Biochemist: The target is a putative Fis-like DNA-binding protein from a Xanthomonadales bacterium.

Target sequence: MKNGSAPLRPLREHVADSLAHYLGQLNGHAPCDLYQIVLDQVEAPLLQAVLEYSEGNQSRAAEILGLNRGTLRKKLKAHGLHQ

Starting binder: SDESIIETSEKIIEKGKKSNDPNAKIAAAITAGFLAALLKRQLREAKKSGGSKKEIKKLEKQIRKSIRDARSLSASAAKLIKEALKKKKKKKKH

Folding the sequences together gives this model.
């Protein structure tokens, strides 16, 4: 039954579901830090995975991610993934 | 009820922990981040209204757990993404 290589459900659909759940639970309170919460949870595993795939080579990771080296270094520092 | 919100979020988080889908783990990490934000607001309100020390300590513990869950989900998602990158052989076009 399971093929073991079944296609992944798109990330955007998962994000929309998590967001809809959160917004539905605010009980009229305004959301805060929405953008940064979502961005942090998407960026952290992406940056970590590509950096590890690149064996710590930040120039190579930046190329794969489509980021300039300075931007990548800043994001790695923000996520505690520098060095 | 309030317990329904936390309980539903924890179910999503636990499902993500068991998933082999990195996108599901990222979504669960997002839910854990949102849960931490909700709990932090509740903590602020409890402090303003003179909530008991027991209530405040419980909220602080729940916040720490939610942050820890987000980090754990993120780390395991990263591992799955890395393995997917290694397995996928891209045909190069120049």
């Amino acid at each position: 039954m399971k093929n073991g290589s079944a296609p992944l459900r798109p990330l955007r659909e998962h994000v929309a579901d998590s967001l809809a759940h959160y917004l539905g639970q605010l009980n009229g309170h305004a959301p805060c830090d929405l953008y940064q919460i979502v961005l942090d949870q998407v960026e952290a595993p992406l940056l970590q995975a590509v950096l590890e795939y690149s064996e710590g080579n930040q120039s190579r990771a930046a190329e794969i991610l489509g980021l300039n080296r300075g931007t990548l270094r800043k994001k790695l520092k923000a996520h505690g993934l520098h060095q | 009820s309030d317990e329904s919100i936390i309980e539903t979020s924890e179910k999503i988080i636990e499902k993500g922990k068991k998933s082999n889908d990195p996108n599901a783990k990222i979504a669960a990490a997002i839910t854990a981040g949102f849960l931490a934000a909700l709990l932090k607001r509740q903590l602020r309100e409890a402090k303003k209204s003179g909530g008991s020390k027991k209530e405040i300590k419980k909220l602080e513990k729940q916040i720490r757990k939610s942050i820890r869950d987000a980090r754990s989900l993120s780390a395991s998602a990263a591992k799955l993404i890395k393995e997917a990158l290694k397995k996928k052989k891209k045909k190069k076009k120049h």

Structural biologist: All structures and binding outcomes here are computational predictions, and none has been measured.

Biochemist: What does the first trial, I12L in the binder's first helix, do?

Structural biologist: Predicted affinity is essentially unchanged. Leucine rests against the target's H21 as isoleucine does, so this contact seems to accept either shape. I12 stays.

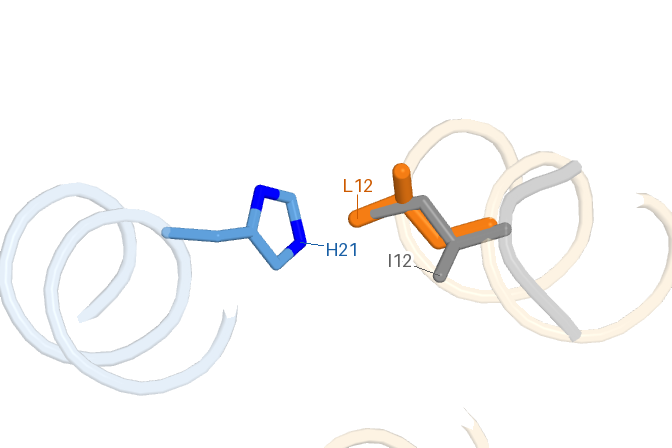
I12L beside target H21, with the old side chain gray, the new one orange and target residues blue. Only one of the repeated predictions is pictured each time, with dashes for its possible hydrogen bonds; some don't hold up in repeat predictions, and the text doesn't count them.

Biochemist: And A78L, in the third helix?

Structural biologist: The predicted effect is strongly negative. Alanine nestles against the target's P45, Q48 and A49, whereas the leucine variant has no reliable modelled placement. Probably the helices lie too close here for a larger side chain. We keep alanine.

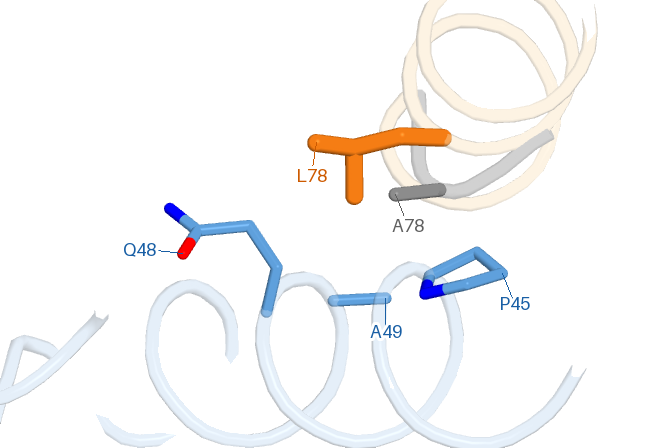
A78L with target P45, Q48 and A49.

Biochemist: What about A29M+I30Y+A75T+I81A?

Structural biologist: It scores far below the starting design and is dropped. Originally, A29 meets target Q41, I30 sits among V15, S18, V38 and Q41, A75 grazes Q48, and I81 covers P45 and A49. The variant cannot be placed with confidence. Tyrosine may crowd the site around binder position 30 while alanine gives up nonpolar contact at 81, but their effects cannot be separated.

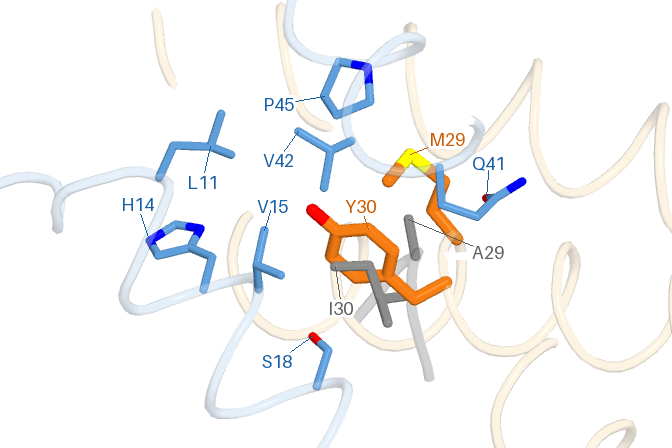
I30Y and A29M with target L11, H14, V15, S18, Q41, V42 and P45.

Biochemist: How does I12Y+A27L+A29T+A75Y fare?

Structural biologist: Predicted affinity falls sharply, so none is kept. All four substitutions add bulk, facing target H21, H14, Q41 and Q48 respectively, and no convincing complex emerges. A27 lies close enough for its backbone to hydrogen-bond to target S18, so leucine there is one plausible source of crowding.

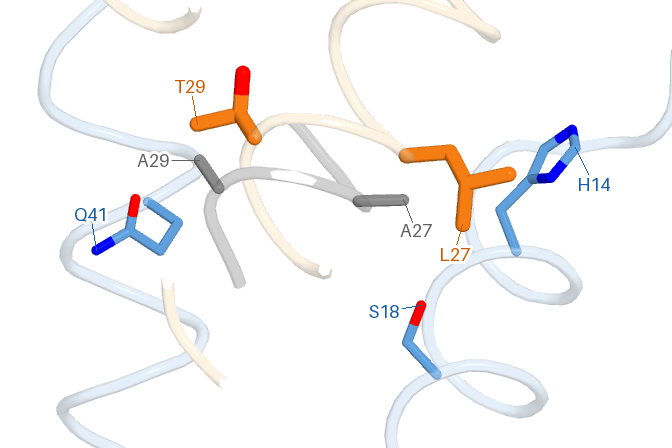
A27L and A29T with target H14, S18 and Q41.

Biochemist: What comes of T8S+N23F+A37Q+L38R?

Structural biologist: The predicted effect is positive, making this the best design so far. In the first helix, S8 hydrogen-bonds to target H21, which threonine only touched. In the second, F23 gives up asparagine's bond to the target's R9 backbone but sets a ring against L11 and H14. Where alanine only brushed target I37, Q37 reaches further and hydrogen-bonds to Y22 and the C32 backbone. R38 trades leucine's contact with target Y22 for a bond to the Q25 backbone.

Longer polar side chains seem to suit these exposed backbone groups, though no substitution can be credited alone. The gain comes despite binder S9 losing its bond to H21, and binder F34 losing touch with S18 and V38.

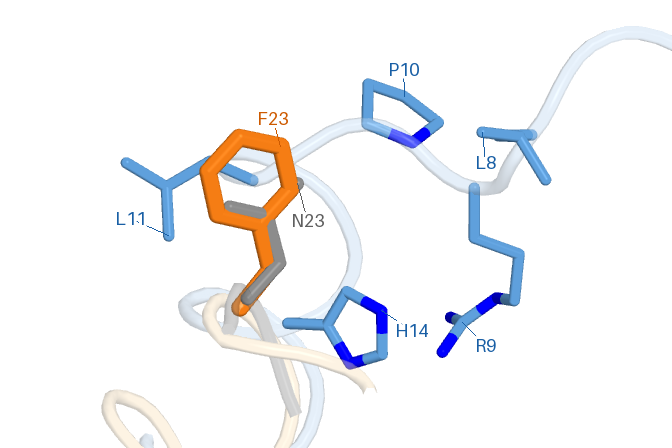
N23F with target L8, R9, P10, L11 and H14.

Biochemist: With those carried forward, what does I5L+I12H+A29Y+I30M give?

Structural biologist: A large fall in predicted affinity, and we discard it. L5 still meets target Q25, and Y29 extends beyond Q41 to A44 and P45. However, H12 leaves target H21 and only skims S18, while M30 loses S18. Binder Q37 also loses target I37. The tyrosine may gain its contacts at the expense of the surrounding fit.

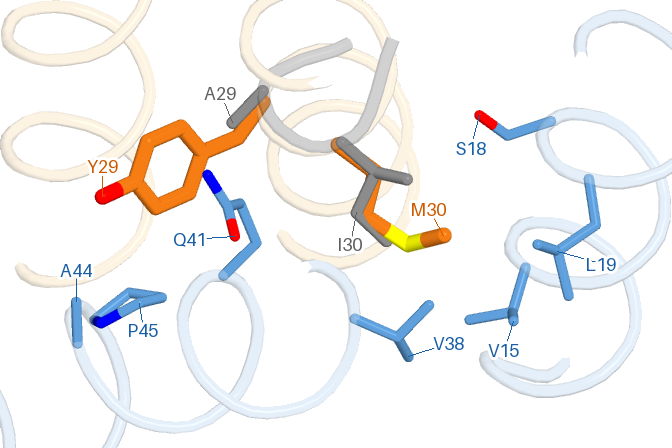
I30M and A29Y with target V15, S18, L19, V38, Q41, A44 and P45.

Biochemist: And R41W alone, in the second helix?

Structural biologist: It scores level with the best design so far, so arginine stays. Both side chains lie against target H29. Binder F34 regains target V38, and binder R38 bonds to the target's L26 backbone, with no clear predicted benefit. The positive charge appears dispensable here.

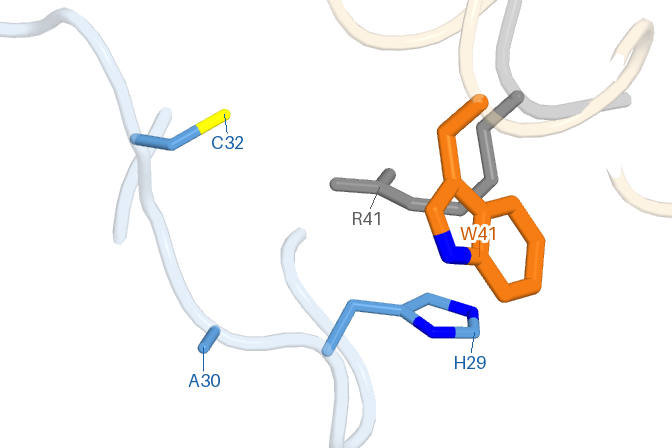
R41W with target H29, A30 and C32.

Biochemist: What happens with S74V, in the third helix?

Structural biologist: The predicted effect is neutral. Valine makes fuller nonpolar contact with target A44 and P45, which serine hardly reaches, and binder R41 gains a hydrogen bond to H29. Extra contact does not always register as an improvement, and S74 remains.

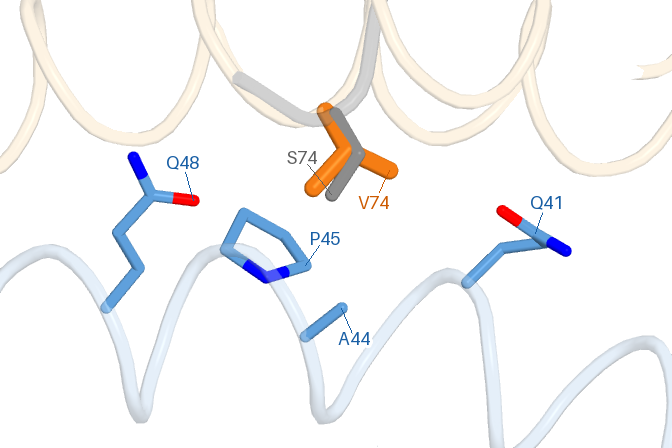
S74V with target Q41, A44, P45 and Q48.

Biochemist: How about I12V+I30F+R41L+K86E?

Structural biologist: Predicted affinity falls steeply, and the set is rejected. The shorter V12 and L41 lose hold of target H21 and H29, while E86 still touches Y53. F30 keeps isoleucine's partners and adds target V42, but binder I26 loses L11, and the hydrogen bonds from binder T31 to S18 and Q37 to Y22 disappear. The ring may wedge the second helix away from the target.

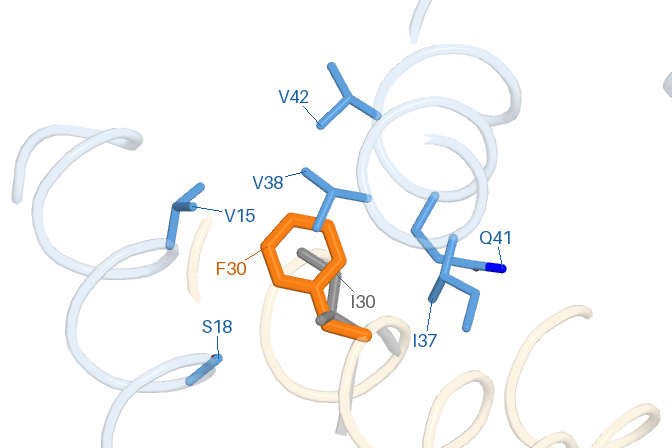
I30F with target V15, S18, I37, V38, Q41 and V42.

Biochemist: What does I5A do, near the binder's N-terminus?

Structural biologist: Predicted affinity rises, giving a new best design so far. Alanine retains the contact with target Q25, while the binder's S1 backbone gains a hydrogen bond to N27 and its R41 gains one to H29. Perhaps the smaller side chain lets this helix end settle closer to the target's polar loop.

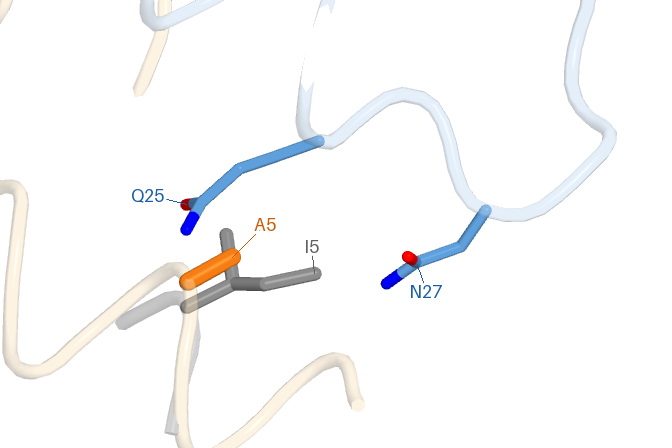
I5A with target Q25 and N27.

Biochemist: Building on that, what about P22R+F23L+F34V+A78D?

Structural biologist: It scores far below the best design so far and is set aside, with no dependable binding arrangement. P22 has no lasting contact to lose at this stage, but F23 covers target L11 and H14, and binder F34 spans target L19, Y22, L34 and I37. Shrinking both rings probably sacrifices nonpolar burial, while D78 would push extra bulk and a charge toward P45 and A49.

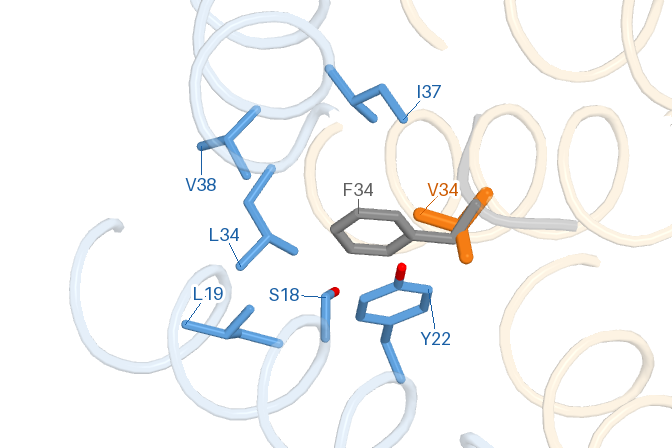
F34V, laid onto the earlier design's pose, with target S18, L19, Y22, L34, I37 and V38.

Biochemist: And K15E+G33M+R41W+L85M?

Structural biologist: This scores above the best design so far and replaces it. Glycine barely reaches target I37, whereas M33 lies along target Q41. M85 keeps leucine's contact with target Y53 and adds V50. W41 stays against target H29 without arginine's hydrogen bond, and neither K15 nor E15 consistently meets the target. Binder D21 gains a bond to H14, while binder Q37 loses target I37. Since R41W alone was neutral earlier, the flexible methionines may be filling spare room, but neither is tested separately.

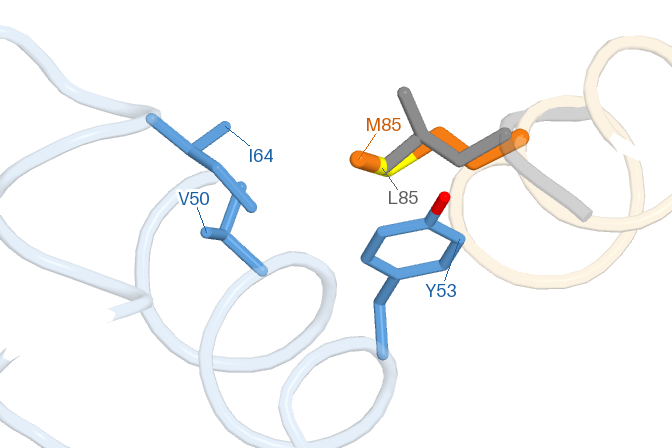
L85M with target V50, Y53 and I64.

Biochemist: What is the result of D21N+A24R+A29L+I30F?

Structural biologist: A strongly negative predicted effect, so we leave it behind. In the best design so far, D21 touches target L8 and bonds to H14, A24 skirts H14, and A29 and I30 both meet Q41. The variant's position is too uncertain to read contacts from, but three enlarged side chains on the second helix could well obstruct its approach.

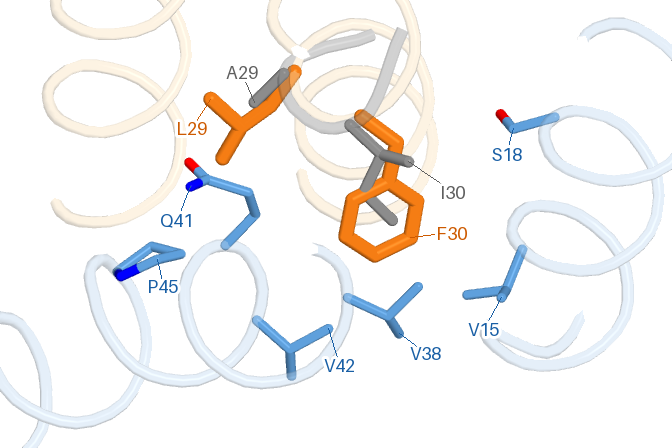
I30F and A29L with target V15, S18, V38, Q41, V42 and P45.

Biochemist: How does S4N+I26L+A29S+R38M compare?

Structural biologist: Predicted affinity falls, and it is not adopted. N4, like serine, only grazes target Q25. L26 keeps target L11 and P45 but loses V42, S29 slips back from Q41, and M38 cannot make arginine's bond to the Q25 backbone. Binder W41 picks up target L26, but binder S8 loses a bond to Q25 and Q37 fits less closely against Y22. Several small losses probably add up.

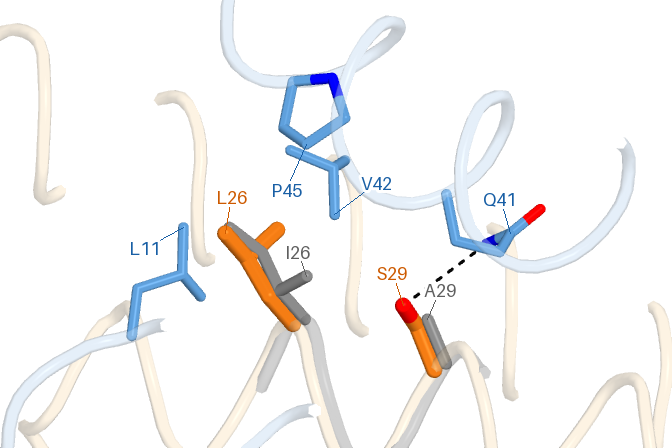
I26L and A29S with target L11, Q41, V42 and P45.

Biochemist: What does I12L do in this background?

Structural biologist: Predicted affinity again holds steady. Either side chain supplies a similar nonpolar surface to target H21, and isoleucine is retained.

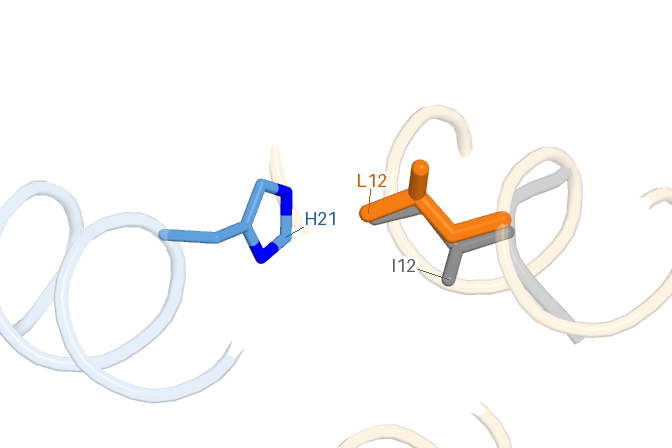
I12L with target H21.

Biochemist: And I26N+I30T+E45Q+A77Y?

Structural biologist: That scores far below the best design so far, yields no trustworthy complex, and is dropped. Binder E45 and A77 only brush target H29 and P45. I26 and I30, however, cover a hydrophobic patch including target L11, V15, V38 and V42. Smaller, polar replacements would bury it poorly, though the bulky Y77 may also contribute.

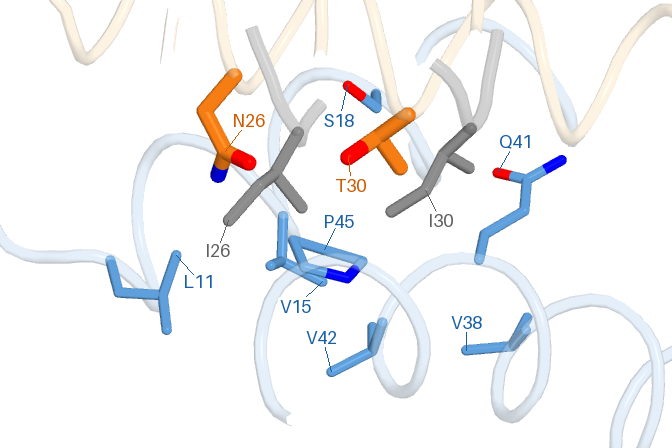
I30T and I26N with target L11, V15, S18, V38, Q41, V42 and P45.

Biochemist: What follows from S9T+F23M+A27E+W41F?

Structural biologist: The predicted effect is negative, so these are not kept. T9 turns a faint contact with target H21 into a hydrogen bond, M23 exchanges target L8 for P10, and F41 loses H29. E27 bonds to target H14 in place of alanine's backbone bond to S18, but brings its negative charge near D17, which probably repels it. Binder Q37 gains a bond to D33, while binder S1, S8 and D21 lose theirs to N27, H21 and H14.

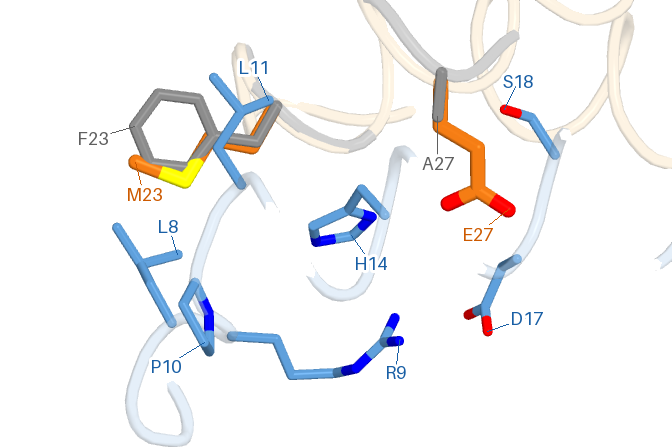
F23M and A27E with target L8, R9, P10, L11, H14, D17 and S18.

Biochemist: And K82A, in the third helix?

Structural biologist: There is no appreciable change in predicted affinity, and lysine stays. Alanine still touches target A49 and E52 but gives up Y53 and the salt bridge to E52. Binder K86 takes over that bridge, which may compensate. Farther away, binder D21 loses target L8.

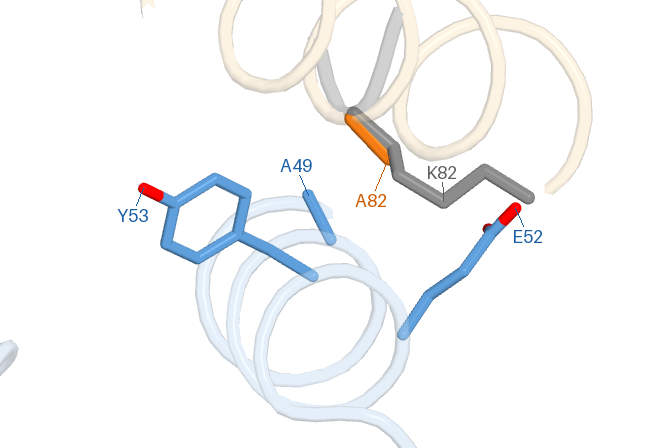
K82A with target A49, E52 and Y53.

Biochemist: Which design is best overall?

Structural biologist: The one carrying I5A+T8S+K15E+N23F+G33M+A37Q+L38R+R41W+L85M. It scores far above the start, with a confidently predicted interface.

Final binder: SDESAIESSEKIIEEGKKSNDPFAKIAAAITAMFLAQRLKWQLREAKKSGGSKKEIKKLEKQIRKSIRDARSLSASAAKLIKEAMKKKKKKKKH

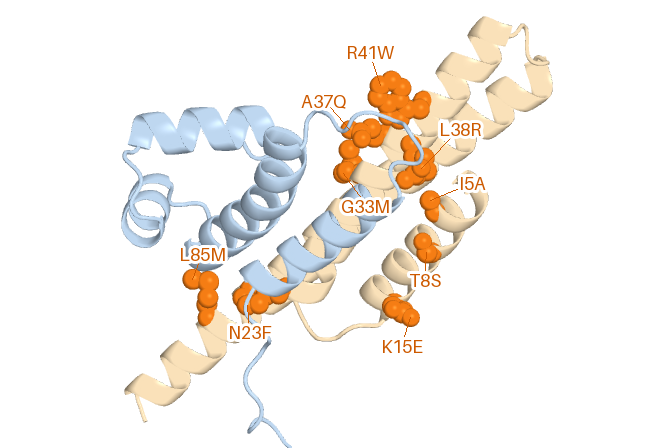
The final complex, with the target pale blue, the binder pale orange and side chains that differ from the start as orange spheres.

Biochemist: So what does this target want from a binder?

Structural biologist: The predictions favor a second helix with well-fitted hydrophobic side chains: F23, I26, I30 and F34, covering target L11, V15, L19, Y22, I37, V38 and V42. Small A27 and A29 sit between them. Polar partners border this core, with binder T31 bonding to target S18, Q37 to Y22 and the C32 backbone, and R38 to the Q25 backbone.

On the first helix, they favor alanine at 5, a hydrogen-bonding serine at 8, and isoleucine or leucine at 12. On the third, they favor alanine at 78, nonpolar I81 and M85 against target A49, V50 and Y53, and a lysine within reach of E52. Binder positions 41, 74 and 82 tolerate some variation.

They disfavor bulk at binder position 78, and probably also enlarging 27 or 29, replacing I30, making the core polar, or placing a negative charge near target D17. Only A78L and I5A shift the prediction as single substitutions, so most of these preferences are inferred from groups.